# Shaping a nanobody to the strand and helices of a PqqD family protein

A phenylalanine sits on a strand of the target, flanked by a tyrosine and a glycine. It makes a useful landmark on this PqqD family protein from Hyphomicrobiales, whose sequence here may be just one domain. The binder is a 117-residue nanobody.

Target sequence: MLDLSTMVKKSAAQVSCVLNEEVAVLNVERALYFGLQGVGAYVWDRLEEPRSVAEICDDVLANFDVPPDVCQRDVMGFLDSLSEAGLIETVRA

Starting nanobody: QVQLQESGGGLVQPGGSLRLSCAASGSLSSFSTIGWYRQAPGKQRELVAAIFRLGADAYADSVKGRFTISRDNAKNTVYLQMNSLKPEDTAVYYCTARPSYEEDPYWGQGTQVTVSS

The two are predicted to dock like this:
């Protein structure tokens, strides 16, 4: 379960590239394809280095016009989905 | 509490197309994940396609390029366009919607898709 202090980064089990203005991410072990656009592609780009959930939320708030509570809910839900799909790794404090 | 109702299933020949629809009794824009799973006889239910928050979607590799998930928030409806259908696509297709990442998803009743000549 993620919280604001949880550090996340891209998993070693994924490959990704930009394809037709979309970030394509493949989990090579599960044969699942993910297409990321908009805010999702932006968040993904931030995860080359470990980031806390709070930092990711702050970055989204600085670059997109969204309410803070909506941002936190949506970022956390998105990151949880990526973690369940094996596309990111989480670190607990 | 949220009801999901699928439609658009049926019998189709290999290479054909179908469009599945899923109408929701509540607003789909508030859900963290919406999508489609399928279950063939004797097999486990598997993810076909899903829309996540923040502009992300997912597809099983076996359907990527042939199936397209979309939604119409004004109609509270999610669609699955299925092209180039194959016999192995035969299954009951279920619409799903998850309110938040901590909650179990709601499921529809399912619609049968049969691909046979």
């Amino acid at each position: 379960m993620l919280d604001l202090s949880t550090m996340v980064k891209k998993s070693a089990a994924q490959v990704s590239c930009v394809l037709n203005e979309e970030v394509a991410v493949l989990n090579v072990e599960r044969a699942l394809y993910f297409g990321l656009q908009g805010v999702g592609a932006y968040v993904w780009d931030r995860l080359e280095e470990p980031r806390s959930v709070a930092e990711i939320c702050d970055d989204v708030l600085a670059n997109f016009d969204v309410p803070p509570d909506v941002c936190q809910r949506d970022v956390m839900g998105f990151l949880d989905s990526l973690s369940e799909a094996g596309l990111i790794e989480t670190v607990r404090a | 509490q949220v009801q999901l109702q699928e439609s658009g299933g049926g019998l189709v020949q290999p290479g054909g197309s179908l469009r599945l629809s899923c109408a929701a009794s509540g607003s789909l824009s508030s859900f963290s994940t919406i999508g489609w799973y399928r279950q063939a006889p004797g097999k486990q239910r598997e993810l076909v396609a899903a829309i996540f928050r923040l502009g992300a979607d997912a597809y099983a590799d076996s359907v990527k390029g042939r199936f397209t998930i979309s939604r119409d928030n004004a109609k509270n409806t999610v669609y699955l366009q299925m092209n180039s259908l194959k016999p192995e696509d035969t299954a009951v297709y279920y619409c799903t919607a998850r309110p938040s990442y901590e909650e179990d998803p709601y499921w529809g009743q399912g619609t049968q898709v049969t691909v046979s000549s």

That landmark is the target's Phe34, and the site around it also takes in helical residues such as Val39, Asp74, Phe78 and Ser81. Numbering runs sequentially along each chain, with no antibody scheme applied. Every structure is a prediction and every binding outcome is inferred from those structures, so nothing here is measured.

Each trial makes one or more swaps in the nanobody and is compared with the working design, the best so far. Initially that is the starting sequence, which has no reliable modelled position on the target.

## 1. Thr33→Ser, Leu54→Trp, Ala56→Phe

Thr33→Ser in CDR1, with Leu54→Trp and Ala56→Phe in CDR2, makes predicted binding weaker. Two large aromatics add hydrophobic surface, but neither version docks convincingly, so there are no dependable contacts to explain the drop. The starting sequence stays.

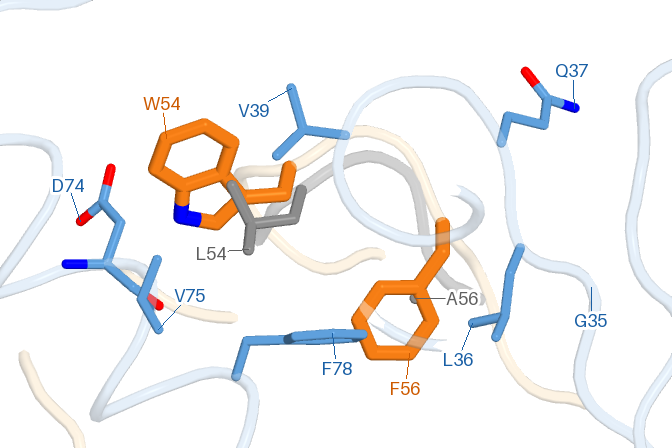
Leu54→Trp and Ala56→Phe near the target's Val39, Asp74 and Phe78, with old side chains gray, new ones orange and target residues blue. Only one of the repeated predictions is pictured each time, with dashes for its possible hydrogen bonds; a bond that most other predictions lack is treated as absent in the text.

## 2. Phe52→His

With Phe52→His in CDR2, predicted binding is weaker. Histidine offers a smaller, more polar ring, but the nanobody's placement remains uncertain and the cause is unclear. The swap is dropped.

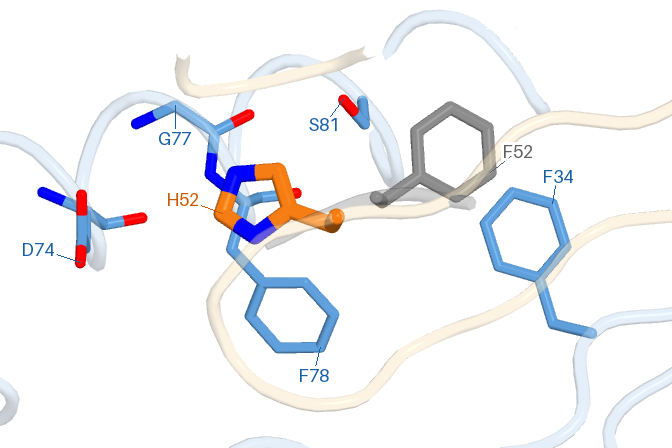
Phe52→His with the target's Phe34, Phe78 and Ser81.

## 3. Phe52→Tyr

Phe52→Tyr gives stronger predicted binding. The nanobody now takes up a well-defined position, with Tyr52 resting against the target's Phe34 and Ser81. Only a hydroxyl has been added, and a ring with a polar tip plausibly suits a spot that is part aromatic and part polar, although no hydrogen bond from it is seen. This becomes the working design.

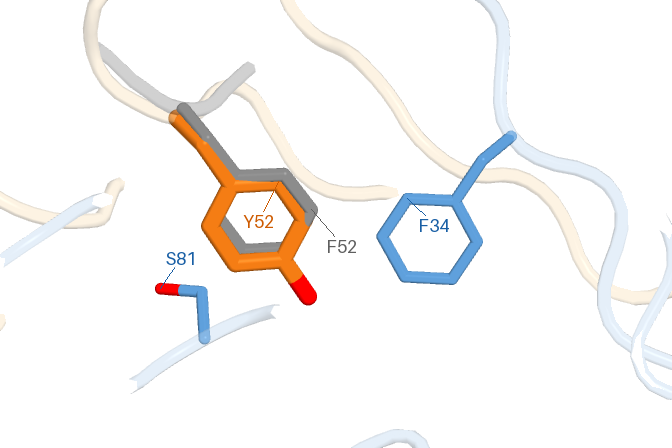
Phe52→Tyr beside the target's Phe34 and Ser81.

## 4. Tyr52→Gly, Gly55→Asn, Asp57→Thr

Three CDR2 swaps, Tyr52→Gly, Gly55→Asn and Asp57→Thr, leave predicted binding far weaker. In the working design, Gly55 and Asp57 form backbone hydrogen bonds to the target's Gln37 and Gly35 respectively. The variant has no trustworthy docking and is discarded. Removing the ring that lies on the target's Phe34 is a natural suspect, but it isn't tested alone.

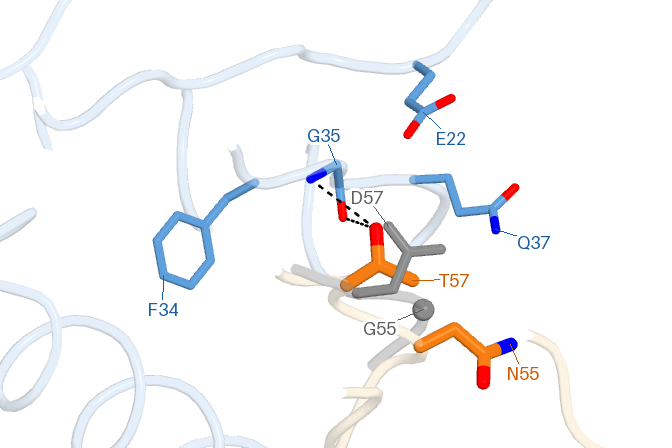
Asp57→Thr and Gly55→Asn near the target's Phe34, Gly35 and Gln37.

## 5. Tyr52→Phe, Leu54→Tyr, Tyr101→Asp

Combine Tyr52→Phe and Leu54→Tyr with Tyr101→Asp in CDR3, and predicted binding becomes much weaker. The model no longer settles on a placement. Before the swaps, Leu54 nestles among the target's Val39, Asp74, Val75 and Phe78, while Tyr101 lies across its Met76, Gly77 and Asp80.

Tyrosine may be too large for the leucine's niche, aspartate could repel the target's Asp80, and Phe52 undoes the gain of trial 3. None is kept.

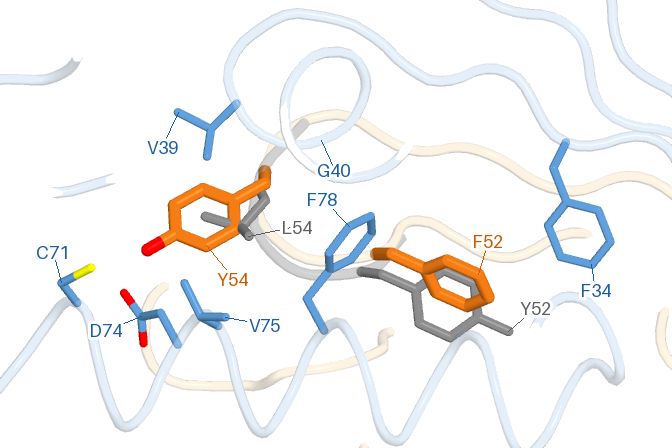
Leu54→Tyr and Tyr52→Phe with the target's Phe34, Val39, Val75 and Phe78.

## 6. Arg53→Ile, Asp57→Gly

The CDR2 pair Arg53→Ile and Asp57→Gly yields weaker predicted binding. Arg53 forms a salt bridge with the target's Asp74, despite sitting near its like-charged Arg73. Isoleucine touches the target's Asp74, Gly77 and Phe78 but cannot pair charges.

Gly57 retains the backbone bond to the target's Gly35, and the binder's Arg98 gains a salt bridge to Glu84. Losing the Asp74 bridge, or loosening the loop with glycine, may outweigh that gain. The working design stands.

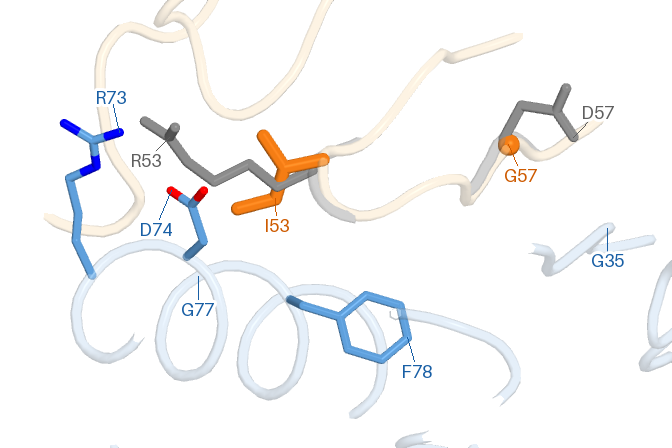
Arg53→Ile and Asp57→Gly with the target's Gly35, Arg73, Asp74 and Phe78.

## 7. Tyr101→Leu

Tyr101→Leu on its own makes predicted binding weaker. Leucine still reaches the target's Asp80 but gives up Met76 and Gly77. Glycine leaves a flat patch on a helix, which a broad ring probably covers better than a branched side chain. Tyr101 stays.

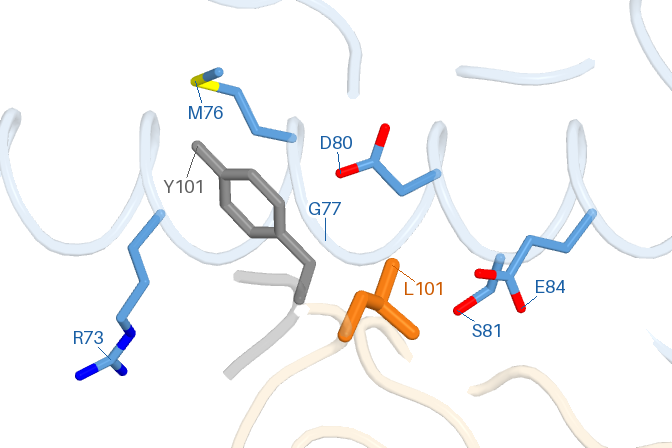
Tyr101→Leu with the target's Met76, Gly77 and Asp80.

## 8. Tyr52→Asn, Gly55→Ser, Tyr59→Trp

After Tyr52→Asn, Gly55→Ser and Tyr59→Trp, all in CDR2, predicted binding is far weaker. Tyr59 had been bonding backbone to backbone with the target's Tyr33, which tryptophan could in principle also do. Asparagine, however, has no ring to lay on the target's Phe34. With the docking now unreliable, the effects can't be separated, and the set is dropped.

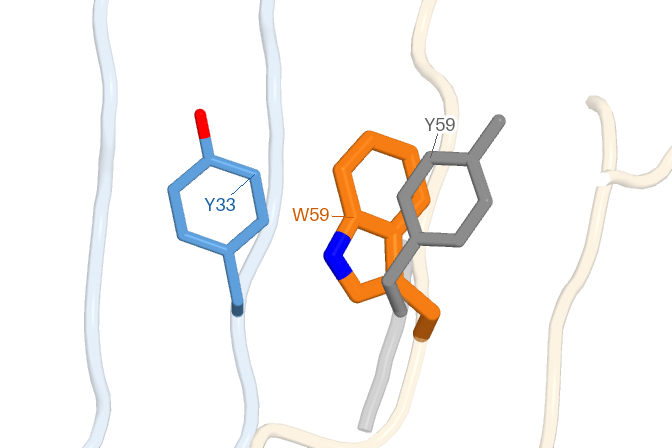
Tyr59→Trp beside the target's Tyr33.

## 9. Tyr52→Arg, Leu54→Met

Putting in Tyr52→Arg and Leu54→Met leads to much weaker predicted binding. No clear binding mode survives. Compact side chains that sat on the target's Phe34 and Phe78 have both become long, flexible ones, so hydrophobicity alone at 54 doesn't rescue this pair. The working design keeps Tyr52 and Leu54.

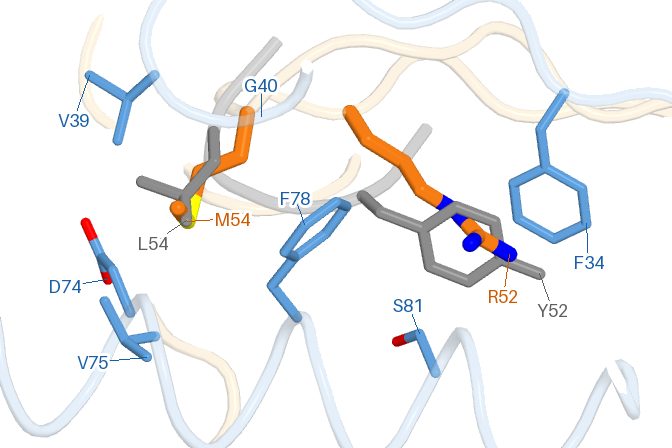
Leu54→Met and Tyr52→Arg with the target's Phe34, Val39, Phe78 and Ser81.

## 10. Leu54→Ser, Tyr59→Arg, Tyr101→Phe

For Leu54→Ser, Tyr59→Arg and Tyr101→Phe together, predicted binding is far weaker. The placement is again uncertain. Serine is too small and polar to replace leucine against the target's Val39 and Phe78, a likelier cause than the modest change at 101, though Arg59 could contribute. All three are set aside.

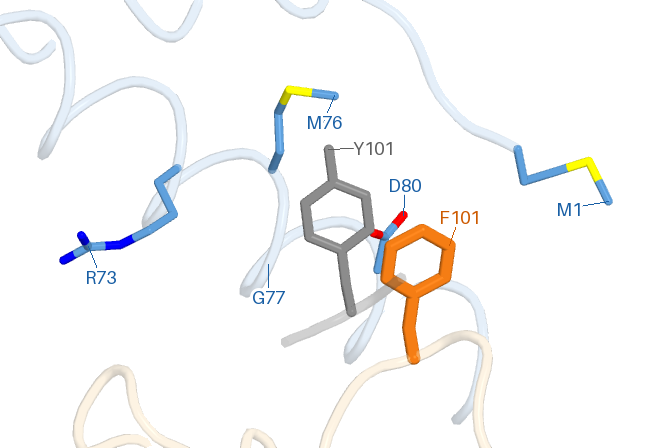
Tyr101→Phe near the target's Met76, Gly77 and Asp80.

## 11. Leu28→Ile, Ser32→Asn, Asp57→Thr

Leu28→Ile and Ser32→Asn in CDR1, plus Asp57→Thr, make predicted binding far stronger. Ser32 had no lasting contact, whereas Asn32 reaches the target's Gly77 and hydrogen-bonds to its Ser81. Residue 28 stays off the interface, and Thr57 preserves the backbone bond to the target's Gly35 while removing a negative charge.

Elsewhere, the binder's Arg98 forms salt bridges with Asp80 and Glu84. Leu54 trades its backbone bond to the target's Gly40 for packing, and Gly55 loses its bond to Gln37. Better engagement of the helix may explain the gain, but no swap is isolated. All three enter the working design.

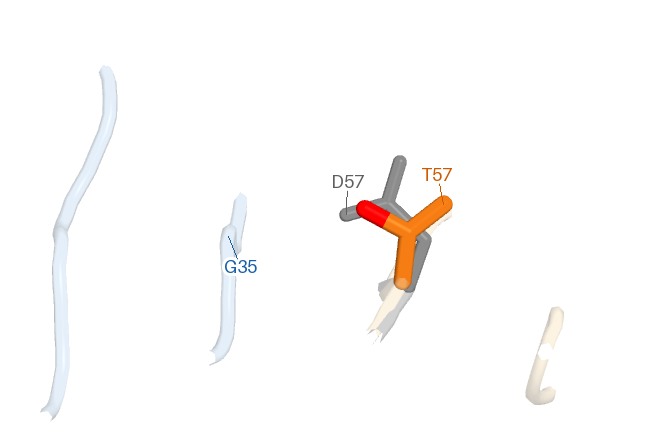
Asp57→Thr beside the target's Gly35.

## 12. Gly55→Leu, Arg98→Lys, Ser100→Arg

Gly55→Leu, along with Arg98→Lys and Ser100→Arg in CDR3, brings stronger predicted binding. Gly55 only grazed the target's Gly35 and Gln37, while leucine sits against Gln37. Lys98 holds the salt bridge to the target's Glu84 but not Asp80 in this model, and residue 100 has no persistent contact either way.

The added packing is the most visible gain, though extra positive charge near an acidic helix might also help. The set is carried forward.

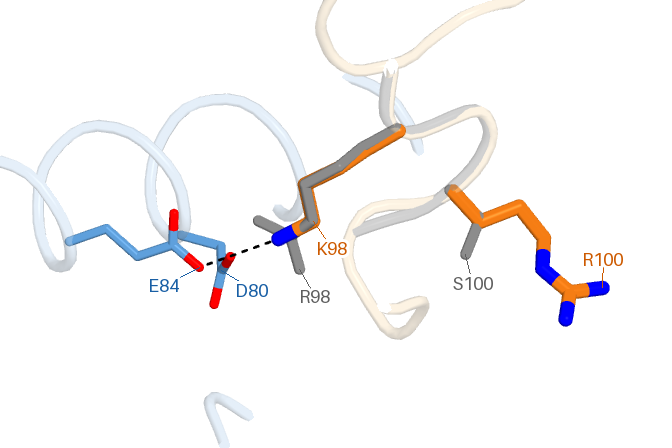
Arg98→Lys and Ser100→Arg with the target's Asp80 and Glu84.

## 13. Asn32→Tyr, Arg53→Asp, Tyr101→Phe

With Asn32→Tyr, Arg53→Asp and Tyr101→Phe, predicted binding turns far weaker. Asp53 puts a negative charge beside the target's Asp74, replacing a salt bridge with likely repulsion. Tyr32 still touches the target's Gly77 but hydrogen-bonds to Glu84 instead of Ser81.

CDR3 also changes its contacts: Phe101 comes away from the target, and the binder's Arg100 approaches the like-charged Arg73. The charge reversal is a plausible contributor among several. Nothing is kept.

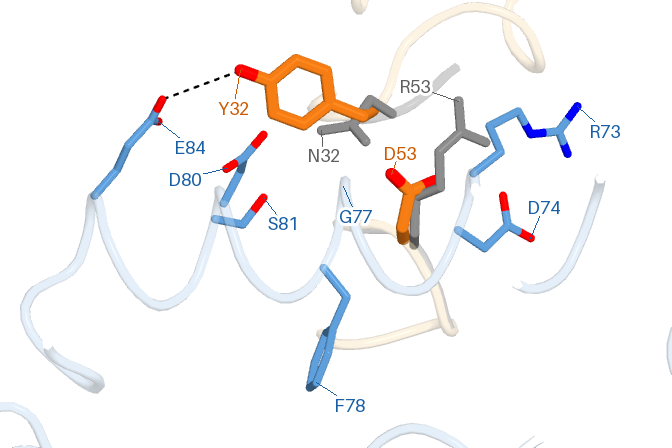
Arg53→Asp and Asn32→Tyr with the target's Arg73, Asp74, Ser81 and Glu84.

## 14. Arg53→Tyr, Ala58→Gly

Pairing Arg53→Tyr with Ala58→Gly in CDR2 makes predicted binding much weaker. The variant can't be placed with confidence. Tyrosine cannot form a salt bridge with the target's Asp74, and glycine lacks the methyl group that Ala58 sets against its Phe34. Either loss could matter, and the working design remains as it is.

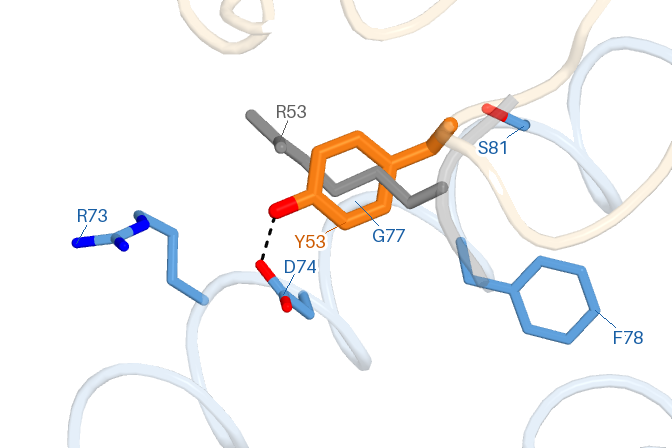
Arg53→Tyr with the target's Arg73, Asp74 and Phe78.

## 15. Asn32→Tyr, Leu55→Gly, Ala58→Gly

Asn32→Tyr, Leu55→Gly and Ala58→Gly result in far weaker predicted binding. Gly55 gives up the packing on the target's Gln37, and Gly58 merely brushes its Tyr33 and Phe34. Tyr32 touches the target's Gly77 and Asp80 and bonds to the Ser81 backbone.

Further away, the binder's Lys98 loses its bridge to Glu84, and its framework Leu47 leaves the target's Leu32. The glycines may loosen CDR2, or the bulky tyrosine may disturb the fit. The variant is discarded.

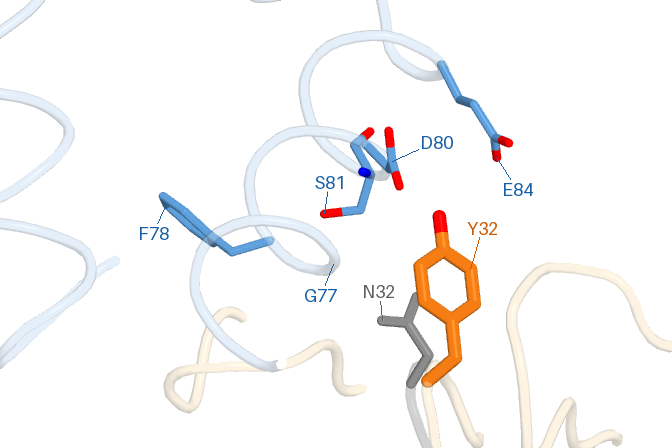
Asn32→Tyr with the target's Gly77, Asp80 and Ser81.

## 16. Leu55→Met, Tyr59→Phe, Tyr101→Phe

Leu55→Met, Tyr59→Phe and Tyr101→Phe leave predicted binding essentially unchanged. Met55 still lies against the target's Gln37, Phe59 keeps the backbone bond to its Tyr33, and Phe101 covers its Met1, Met76, Gly77 and Asp80 just as tyrosine does.

Both hydroxyls look dispensable here, which suggests that Phe101's detachment in trial 13 depends on the accompanying swaps. With no gain, the working design stays.

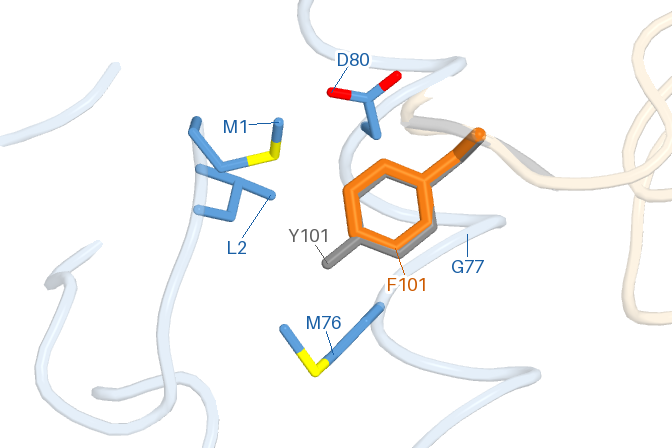
Tyr101→Phe with the target's Met1, Met76, Gly77 and Asp80.

## 17. Tyr52→His, Ala58→Ser

Make Tyr52→His and Ala58→Ser together, and predicted binding is stronger. His52 keeps the packing on the target's Phe34 and Ser81 and adds a hydrogen bond to Ser81, while the binder's Asn32 loses its own bond to that serine. Ser58 still touches the target's Phe34. Arg53 gains contact with the target's Gly77, and Tyr101 leaves Met1.

Histidine at 52 was unfavorable in trial 2, so its value probably depends on the surrounding residues, and Ser58 may share the credit. Both swaps join the working design.

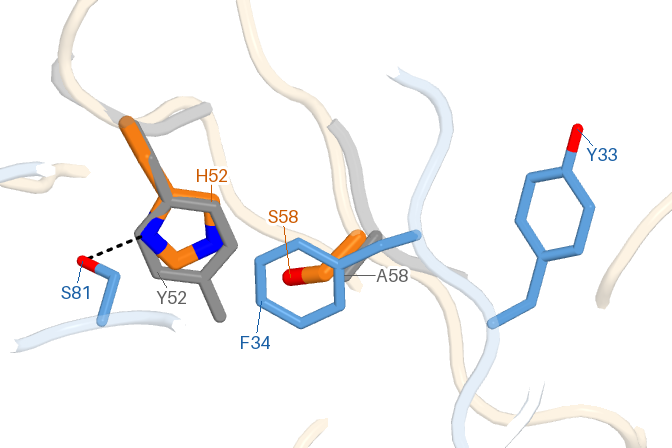
Tyr52→His and Ala58→Ser with the target's Tyr33, Phe34 and Ser81.

## 18. Pro99→Tyr

Pro99→Tyr in CDR3 makes no appreciable difference to predicted binding. Neither residue consistently touches the target, yet other contacts shift. Asn32 bonds to the backbone of the target's Gly77, Leu54 reaches its Val75 and Arg100 meets its Met1. Meanwhile Tyr101 lets go of the target's Met76 and Gly77, and Lys98 loses a bridge to Asp80 that the working design has regained. These changes may roughly cancel. Pro99 is retained.

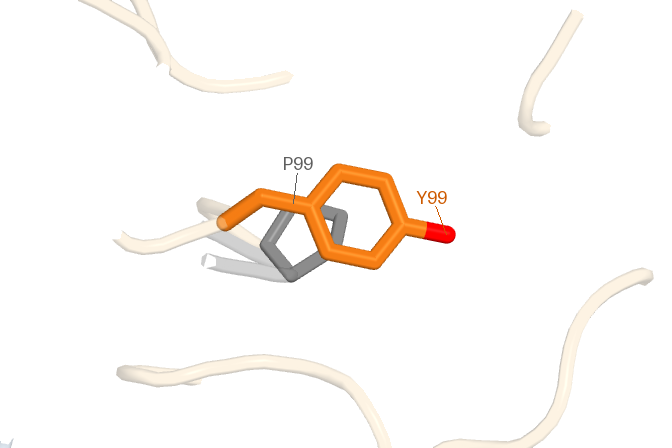
Pro99→Tyr, with no target residue near enough to be drawn.

## The resulting design

The best design is the one from trial 17, with a confidently modelled interface and far stronger predicted binding than the start. It carries Leu28→Ile, Ser32→Asn, Phe52→His, Gly55→Leu, Asp57→Thr, Ala58→Ser, Arg98→Lys and Ser100→Arg.

Final nanobody: QVQLQESGGGLVQPGGSLRLSCAASGSISSFNTIGWYRQAPGKQRELVAAIHRLLATSYADSVKGRFTISRDNAKNTVYLQMNSLKPEDTAVYYCTAKPRYEEDPYWGQGTQVTVSS

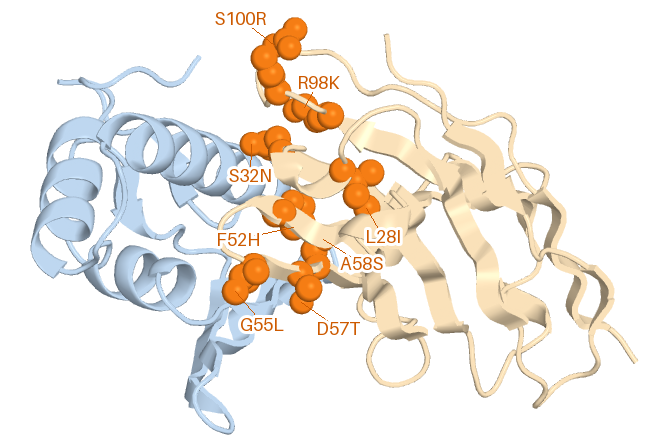
The whole final complex, with the target pale blue, the binder pale orange and side chains that differ from the start as orange spheres.

## What this target wants

The predictions favor a CDR2 that follows the target's strand and reaches across to its helices. Binder positions 57 and 59 and framework Asp61 bond through their backbones to the target's Gly35, Tyr33 and Ala31. Framework Leu47 and Lys64 add packing on its Leu32 and Tyr33.

At binder position 52, the models prefer a ring with a polar group, tyrosine or in the later setting histidine, against the target's Phe34 and Ser81. They favor leucine at 54 beside the target's Val39 and Phe78, leucine or methionine at 55 against its Gln37, and alanine or serine at 58 against its Phe34.

Along the helix, they favor positive residues at binder positions 53 and 98, facing the target's Asp74 and its Asp80 and Glu84 respectively. Asparagine at 32 and a flat aromatic at 101 suit the surface around the target's Gly77.

The predictions argue against losing the ring at 52 or 101, replacing Leu54 or Arg53, placing acids opposite the helix's acids, and using tyrosine at 32 or glycine at 58. Most of those warnings come from combined swaps, so treat them as leads to test one at a time.